The target was the MO25-like protein At5g47540 from Pentapetalae, or possibly a single domain of it. The site in question was a largely helical surface that mixed hydrophobic side chains with polar and charged ones.

Target sequence: MLLDRSNSAVMTRYVSSRDNLMILMNLLRESSKSIQIEAFHVFKLFAANQHKPLDIVSILVANRSKLLRLFADFKLDKEDEQFEADKAQVVREIATLEPKEGP

The starting binder was a 120-residue nanobody: QVQLQESGGGLVQAGGSLRLSCAASGSISNSNFLGWYRQAPGKQRELVAAILFFGITLYANSVKGRFTISRDNAANTVYLQMNSLKPEDTAVYYCNVRRIGPGGEIEDYWGQGTQVTVSS

Modelled complex:
Amino acid sequence: MLLDRSNSAVMTRYVSSRDNLMILMNLLRESSKSIQIEAFHVFKLFAANQHKPLDIVSILVANRSKLLRLFADFKLDKEDEQFEADKAQVVREIATLEPKEGP
Amino acid sequence: QVQLQESGGGLVQAGGSLRLSCAASGSISNSNFLGWYRQAPGKQRELVAAILFFGITLYANSVKGRFTISRDNAANTVYLQMNSLKPEDTAVYYCNVRRIGPGGEIEDYWGQGTQVTVSS
């Protein structure tokens, strides 16, 4: 549908926004597990963006340890293979993300 | 700088519906987060529903399918449509607006709350 293409372009803009990422990381710290799960599913889109702007990369790298600790503590009450697979993929992306700087 | 006032609460029988409104004294069109929280007696305040960027909505599992959050930017108002109400939905409901200021700080605004009471 035409809306799907338009939504994809707008979604790419949103996952490139520093302000949106900061609000979302704030929501990942909510005490409600169901809200944390919902926020995590949105956060996955930031992690999966293959064209991350430098400020997004900088924020993720600067918060790497905090994010990895949060995800290590983040478990569902019920077994959910897809959730654990998604979490593992996000953890790998965050853990291996490199600042745009090198020899 | 933004004042929020909730309305639409009250007493309703289980299975009934209520629509909460949150009127803002200023524009909410630049807000990164529009949300409804609730706090039952003796419990911590919990996020019930939120609108994020691009109209992405989040819902607590306990209200998913029954509650709908929406906004009217022209009216500077956020709504919570609550259907199929249960006694466990009894709480004070708070409107919350968050945005990132020019210096990168979170600007966090709360209303005074509106009581919702659901009788069995």

All structures and effects on binding described here came from prediction, and none from a laboratory test. Residues are numbered sequentially along each chain, without an antibody numbering scheme. Each variant was built on and compared with the parent, meaning the best design up to that point. The first parent was the starting nanobody, which could not be placed on the target with confidence.

## Variant 1: CDR2

With L to K at position 52, F to S at 53 and L to F at 58, the nanobody was predicted to be a weaker binder than the parent. CDR2 traded two hydrophobic side chains for polar ones and gained an aromatic ring further along. Neither design docked reliably, so contacts could not explain the difference.

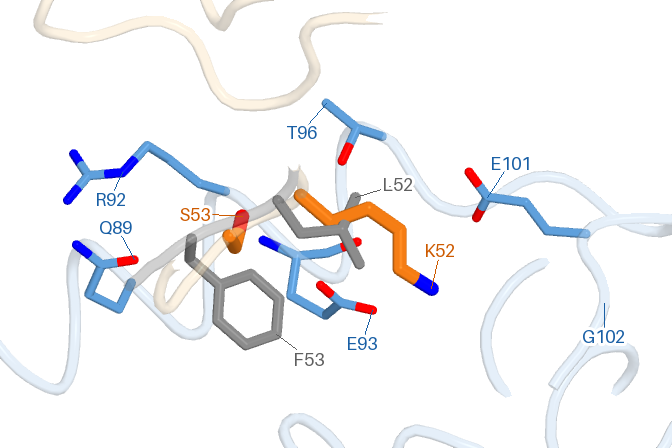
F to S at 53 and L to K at 52 near target Q89, R92 and E93, with the parent laid onto the new pose, old side chains gray, new ones orange and target residues blue. In every panel, a dashed line is a polar contact in that particular model; some don't hold up in repeat predictions, and the text doesn't count them.

## Variant 2: CDR1 and CDR2

The predicted effect of F to I at position 33, L to W at 52 and Y to F at 59 was detrimental. These substitutions removed a ring from CDR1, added a large one to CDR2 and deleted a hydroxyl. The binding mode remained undefined.

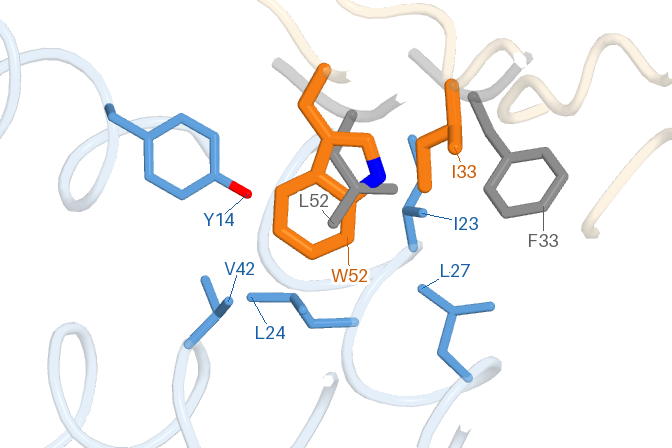
L to W at 52 and F to I at 33, with target Y14, I23 and L27.

## Variant 3: CDR1 and CDR3

Carrying F to I at position 33, I to L at 100 and G to L at 101, the binder was expected to underperform the parent. Replacing a glycine may have restricted CDR3, but without a dependable pose that was only a guess.

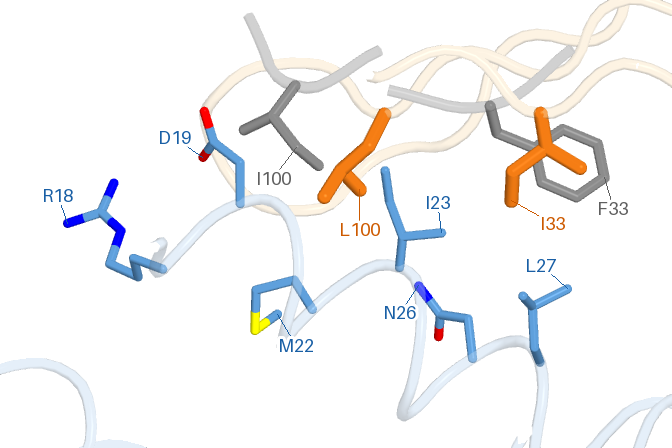
I to L at 100 and F to I at 33, with target M22, I23 and L27.

## Variant 4: CDR2

L to G at position 52, F to M at 54 and L to Y at 58 gave a weaker binder in the prediction. CDR2 lost a side chain and had its aromatic bulk redistributed, yet still found no settled place on the target.

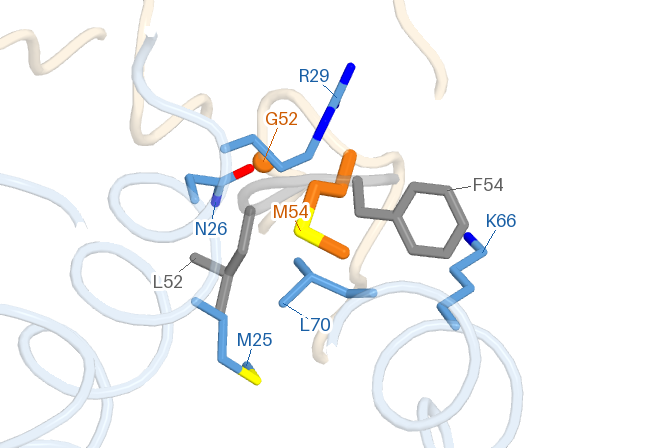
F to M at 54 and L to G at 52 near target M25, N26 and R29, with the parent laid onto the new pose.

## Variant 5: all three CDRs

The computed effect of N to I at position 32, F to W at 53 and R to K at 98 was unfavorable. A more hydrophobic CDR1, a larger ring in CDR2 and a different basic group in CDR3 left the docking uncertain. The starting nanobody remained the parent.

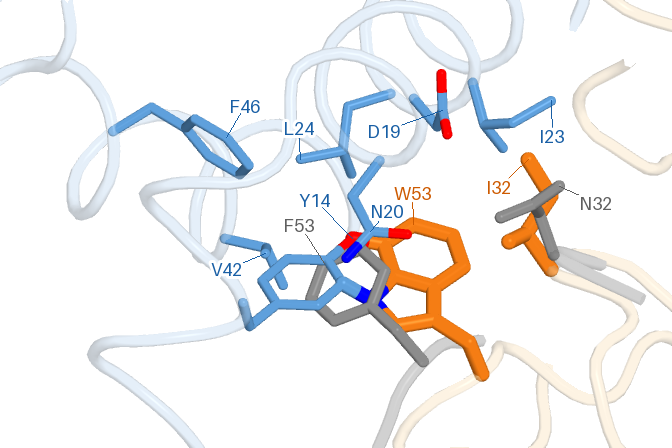
F to W at 53 and N to I at 32, with target Y14, N20 and I23.

## Variant 6: CDR1 and CDR2

With F to Y at position 33, L to F at 52 and F to K at 53, the binder was predicted to outbind the parent. A credible pose now emerged. Binder Y33 lay against target I23 and L27, binder F52 met target Y14 and I23, and binder K53 grazed target Y14 and N20.

Aromatic rings plausibly suited this hydrophobic patch, while lysine could reach its polar edge and keep its charge in solvent. No single substitution could be credited, and all three were carried forward.

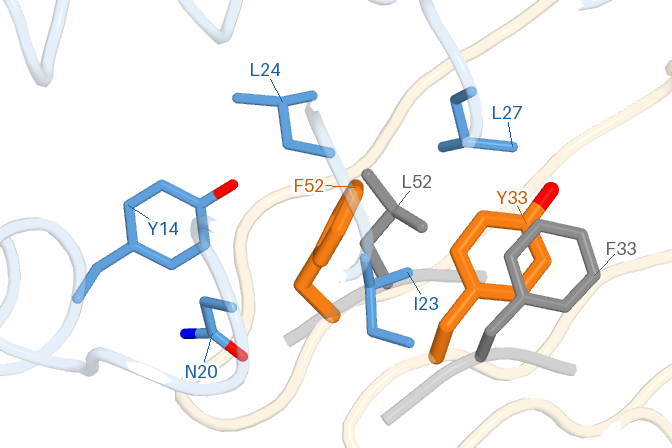
L to F at 52 and F to Y at 33, with target Y14, I23 and L27.

## Variant 7: CDR1 and CDR2

Y to F at position 33, F to L at 52 and F to Y at 54 made a far stronger predicted binder. The first two restored the starting residues, and the pose shifted. Binder F33 still covered target I23 and L27, while binder L52 now rested on target L27. Where binder F54 had reached only target R13, Y54 lay across V10, R13 and Y14.

Binder K53 settled against target Y14 and N20, and framework Y37 gained a hydrogen bond to target E30. These gains apparently outweighed the contacts lost between binder I56, L58 and I106 and target M11, V42 and I23, respectively. Tyrosine, a ring with a polar tip, seemed well matched to a partly charged surface, though its contribution was not isolated. This became the parent, differing from the start only by K53 and Y54.

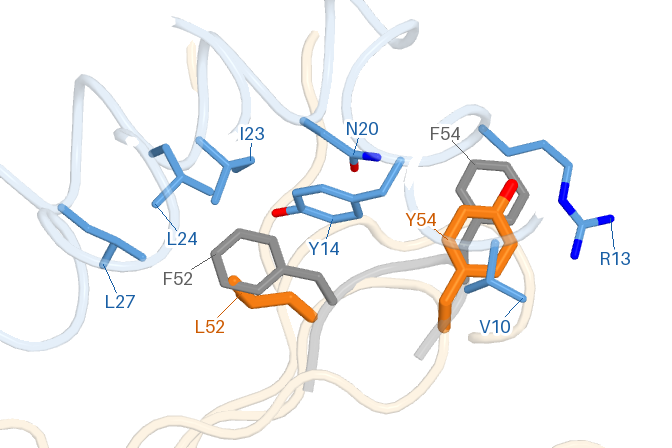
F to Y at 54 and F to L at 52, with target V10, R13, Y14 and L27.

## Variant 8: CDR2 and CDR3

The modelled effect of K to R at position 53 and R to Q at 98 was severely detrimental. In the parent, binder R98 formed a hydrogen bond with target N26 and a salt bridge with target E30. The shorter, neutral glutamine could not supply that charge pair, which may explain why the pose became unreliable. The bulkier arginine at 53, next to target Y14 and N20, could also have contributed.

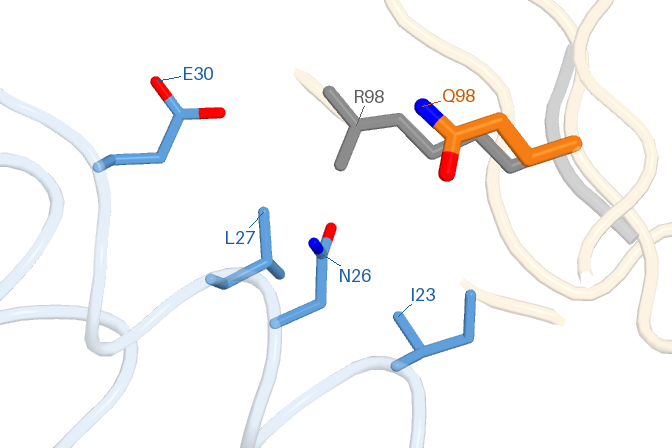
R to Q at 98 near target N26 and E30, with the variant laid onto the parent's pose.

## Variant 9: CDR1 and CDR2

With F to V at position 33, Y to H at 54 and T to S at 57, the binder was expected to fall far short of the parent. Binder V33 kept target I23 but lost L27, and binder H54 kept target Y14 but lost V10 and R13. Binder S57 brushed target E38 just as threonine had. The smaller side chains at 33 and 54 probably left too much of the surface uncovered.

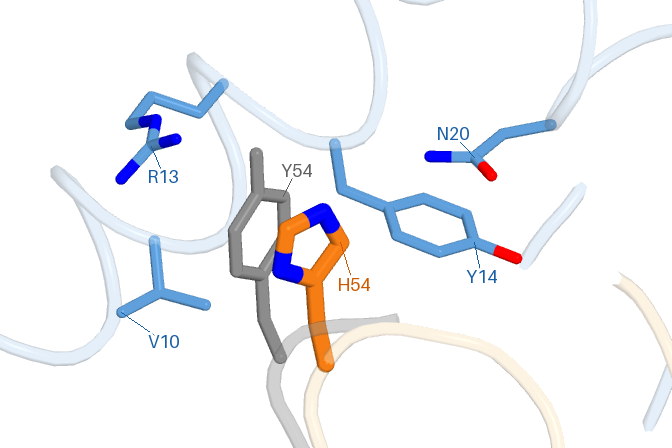
Y to H at 54, with target V10, R13 and Y14.

## Variant 10: CDR3

I to W at position 100 and G to F at 104 produced a much weaker binder by prediction. Binder I100 had nestled against target D19, M22 and I23, with binder G104 just skimming target M22. The variant no longer docked convincingly, perhaps because two large rings could not fit where the loop ran so close to the helix.

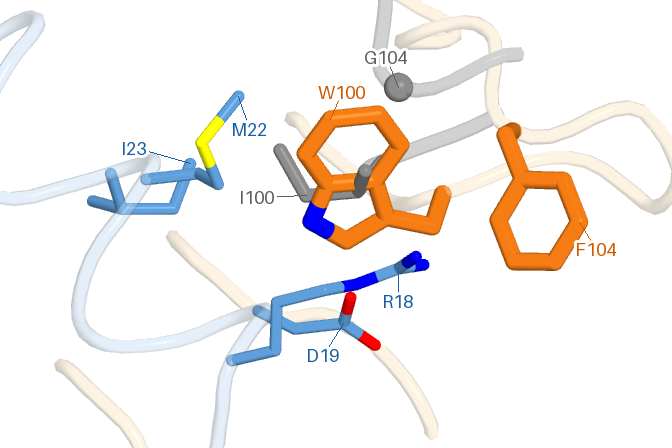
I to W at 100 and G to F at 104, with target D19, M22 and I23.

## Variant 11: CDR1 and CDR2

The effect of F to V at position 33, I to L at 56 and T to R at 57 was computed to be detrimental. Valine at 33 again lost target L27. Binder I56 had spanned target Y14 and V42, whereas leucine held only V42. Binder R57 gave up threonine's light contact with target E38 and made no lasting one of its own, so a positive charge near that glutamate did not guarantee a salt bridge.

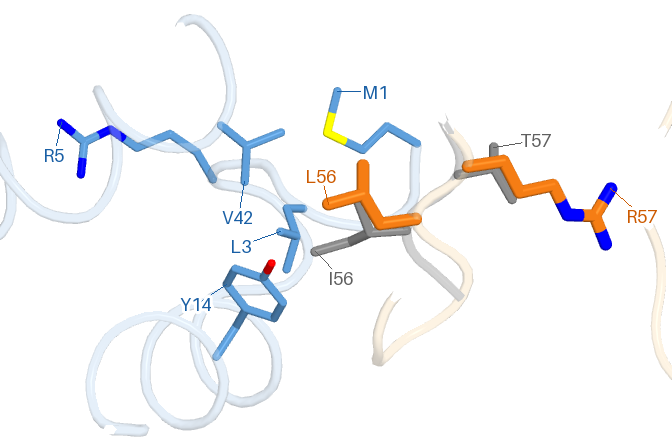
I to L at 56 and T to R at 57, with target R5, Y14 and V42.

## Variant 12: CDR2 and CDR3

Carrying L to Q at position 52, R to W at 98 and I to T at 100, the binder was predicted to underperform the parent badly. It took up a different pose, with binder Q52 on target I23 instead of L27. Binder W98 lay along target M22, M25, N26 and R29 and hydrogen-bonded to the M22 backbone. Binder T100 left target D19 and I23, hydrogen-bonding to target R18 and touching target M22 and I59. These new contacts apparently did not make up for the old arrangement, including the salt bridge to target E30.

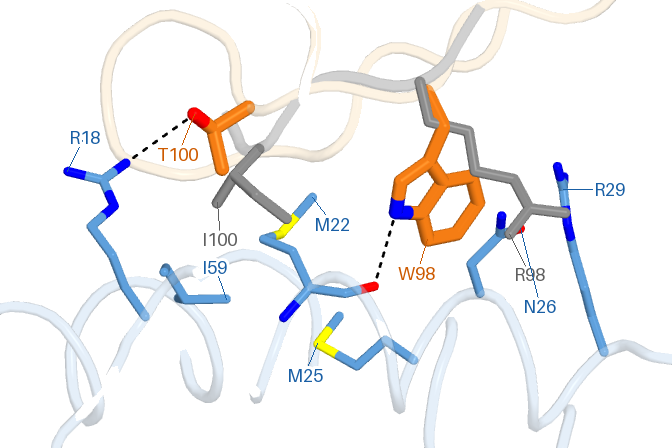
R to W at 98 and I to T at 100 near target R18, M22, N26 and R29, with the parent laid onto the new pose.

## Variant 13: CDR2 and CDR3

I to S at position 56, I to M at 100 and G to L at 104 yielded a far weaker predicted binder, with no trustworthy pose. Serine offered little to replace isoleucine against target Y14 and V42. In CDR3, the longer methionine and the added leucine may have crowded target M22.

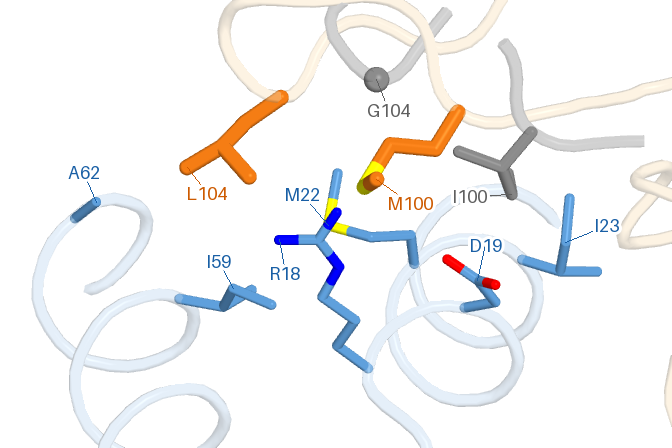
I to M at 100 and G to L at 104, with target D19, M22 and I23.

## Variant 14: CDR2

The predicted effect of I to V at position 56 and T to K at 57 was strongly detrimental. Binder V56 retained target Y14 but lost V42, the reverse of leucine, suggesting that isoleucine's shape let it reach both. Lysine at 57, like arginine, lost the touch on target E38 and found no steady partner. These modest contact changes did not fully explain so large a drop.

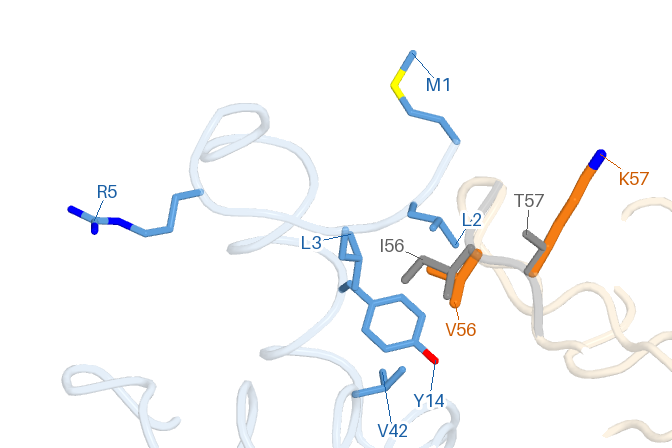
I to V at 56 and T to K at 57, with target R5, Y14 and V42.

## Variant 15: CDR2 and CDR3

With L to D at position 58 and I to R at 106, the binder was expected to trail the parent by a wide margin. Binder L58 had leaned on target E38, and binder I106 on target N26. With both charged, the pose could no longer be defined. Aspartate may have been repelled by target E38, and arginine by the binder's own R98, which also contacted target N26.

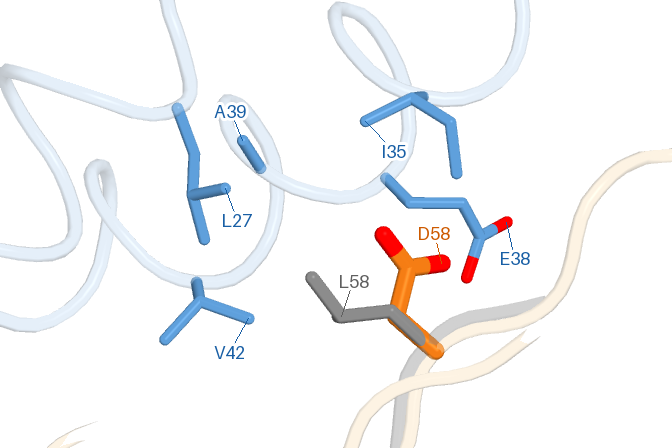
L to D at 58 near target I35, E38 and V42, with the variant laid onto the parent's pose.

## Variant 16: CDR2 and CDR3

Y to P at position 54 and R to T at 98 made a much weaker binder in the model, and the docking became uncertain. Proline removed the ring that had covered target V10, R13 and Y14 and may have distorted CDR2. Threonine lacked arginine's reach and charge for target N26 and E30. Either loss might have been enough.

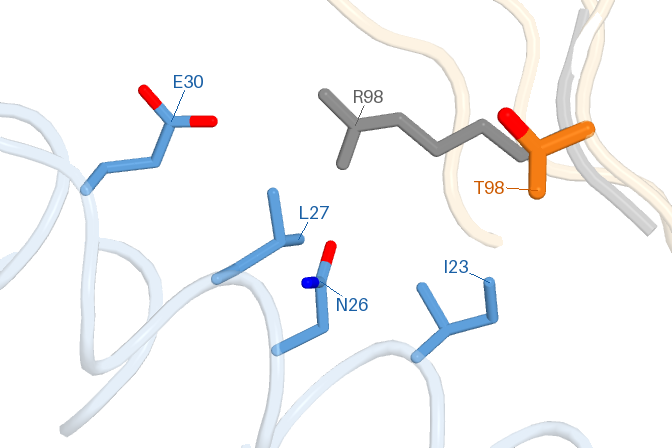
R to T at 98 near target N26 and E30, with the variant laid onto the parent's pose.

## Variant 17: all three CDRs

The computed effect of N to S at position 32, L to G at 52 and I to P at 100 was very unfavorable. Binder N32 had hydrogen-bonded to target N20 and touched I23, while binder L52 and I100 had covered target L27 and the surface around M22. No reliable pose survived, probably because the smaller side chains filled the interface poorly or because glycine and proline reshaped the loops.

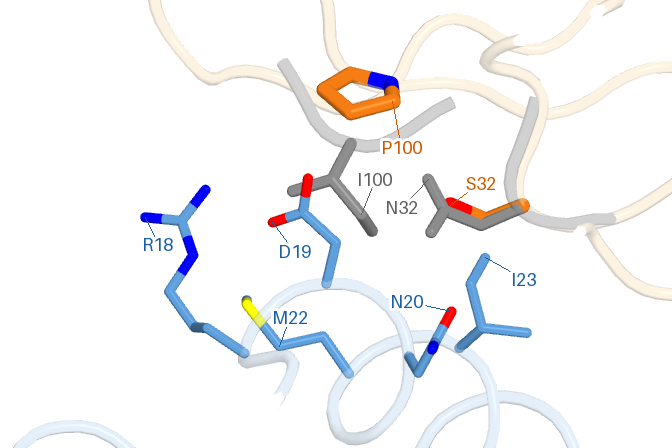
I to P at 100 and N to S at 32 near target N20, M22 and I23, with the variant laid onto the parent's pose.

## Variant 18: CDR3

Carrying I to V at position 100 and D to A at 108, the binder was predicted to outbind the parent. Binder V100 kept isoleucine's contacts with target D19, M22 and I23, and binder I106 gained one with target I23. Neither residue at 108 made steady contact with the target. The smaller branched side chain may have let CDR3 sit closer, or removing the aspartate may have altered the loop indirectly. The two effects could not be separated, and both substitutions passed into the new parent.

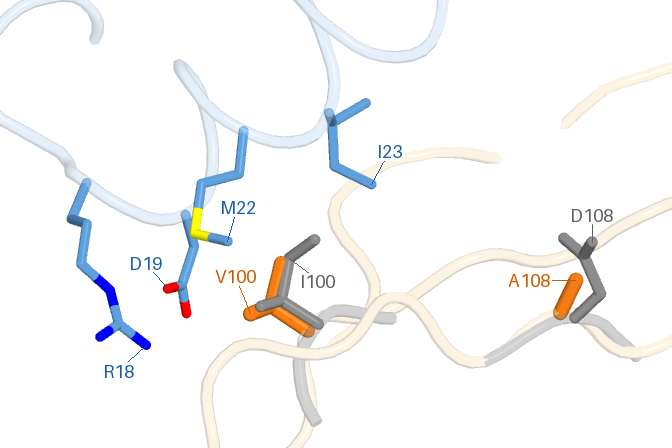
I to V at 100 and D to A at 108, with target D19, M22 and I23.

## Variant 19: CDR2

L to M at position 58 and Y to P at 59 gave a weaker predicted binder. Methionine rested on target E38 as leucine had. Binder Y59, however, had made a backbone hydrogen bond to E38, and proline, which has no amide hydrogen to donate, only grazed it. Binder N61 also lost its backbone hydrogen bond to target S34. The lost bonds were the likelier cause, and a new contact between binder I106 and target M22 did not appear to compensate.

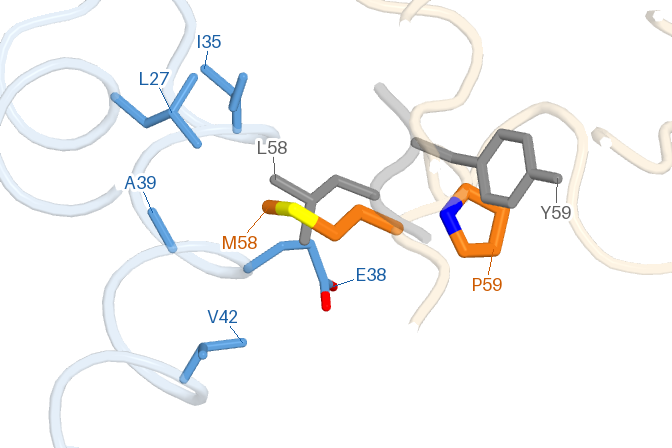
L to M at 58 and Y to P at 59, with target I35, E38 and V42.

## What the predictions favored

The best design overall was variant 18, which carried F to K at position 53, F to Y at 54, I to V at 100 and D to A at 108. It was predicted to bind far better than the start, although its modelled interface was only moderately confident.

Final sequence: QVQLQESGGGLVQAGGSLRLSCAASGSISNSNFLGWYRQAPGKQRELVAAILKYGITLYANSVKGRFTISRDNAANTVYLQMNSLKPEDTAVYYCNVRRVGPGGEIEAYWGQGTQVTVSS

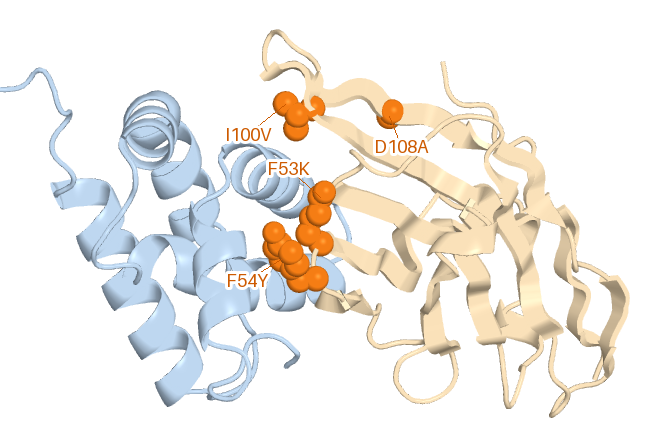
The final complex, with the target pale blue, the binder pale orange and side chains that differ from the start shown as orange spheres.

The predictions favored hydrophobic cover over target Y14, I23 and L27. That meant an aromatic ring at binder position 33, tyrosine at 54 across target V10, R13 and Y14, and L52, K53 and I56 gathered around target Y14 in the final model. CDR3 did best with a compact branched side chain at 100, glycine at 104, and I106 against target I23 and N26.

Polar contacts bordered this core. Binder R98 engaged target N26 and E30, and binder N32 hydrogen-bonded to target N20. The framework took part too, with Y37 bonding to target E30, K64 forming a salt bridge with target E38, and L47 and A60 resting on target I35. Backbone hydrogen bonds from binder 59 and 61 held target E38 and S34.

Because substitutions always came in groups, the cautions apply to combinations more firmly than to single residues. The predictions disfavored variants that replaced R98, shrank the rings at 33 or 54, replaced I56, added bulk at 100 and 104, put charges at 57, 58 or 106, or placed proline at 54, 59 or 100.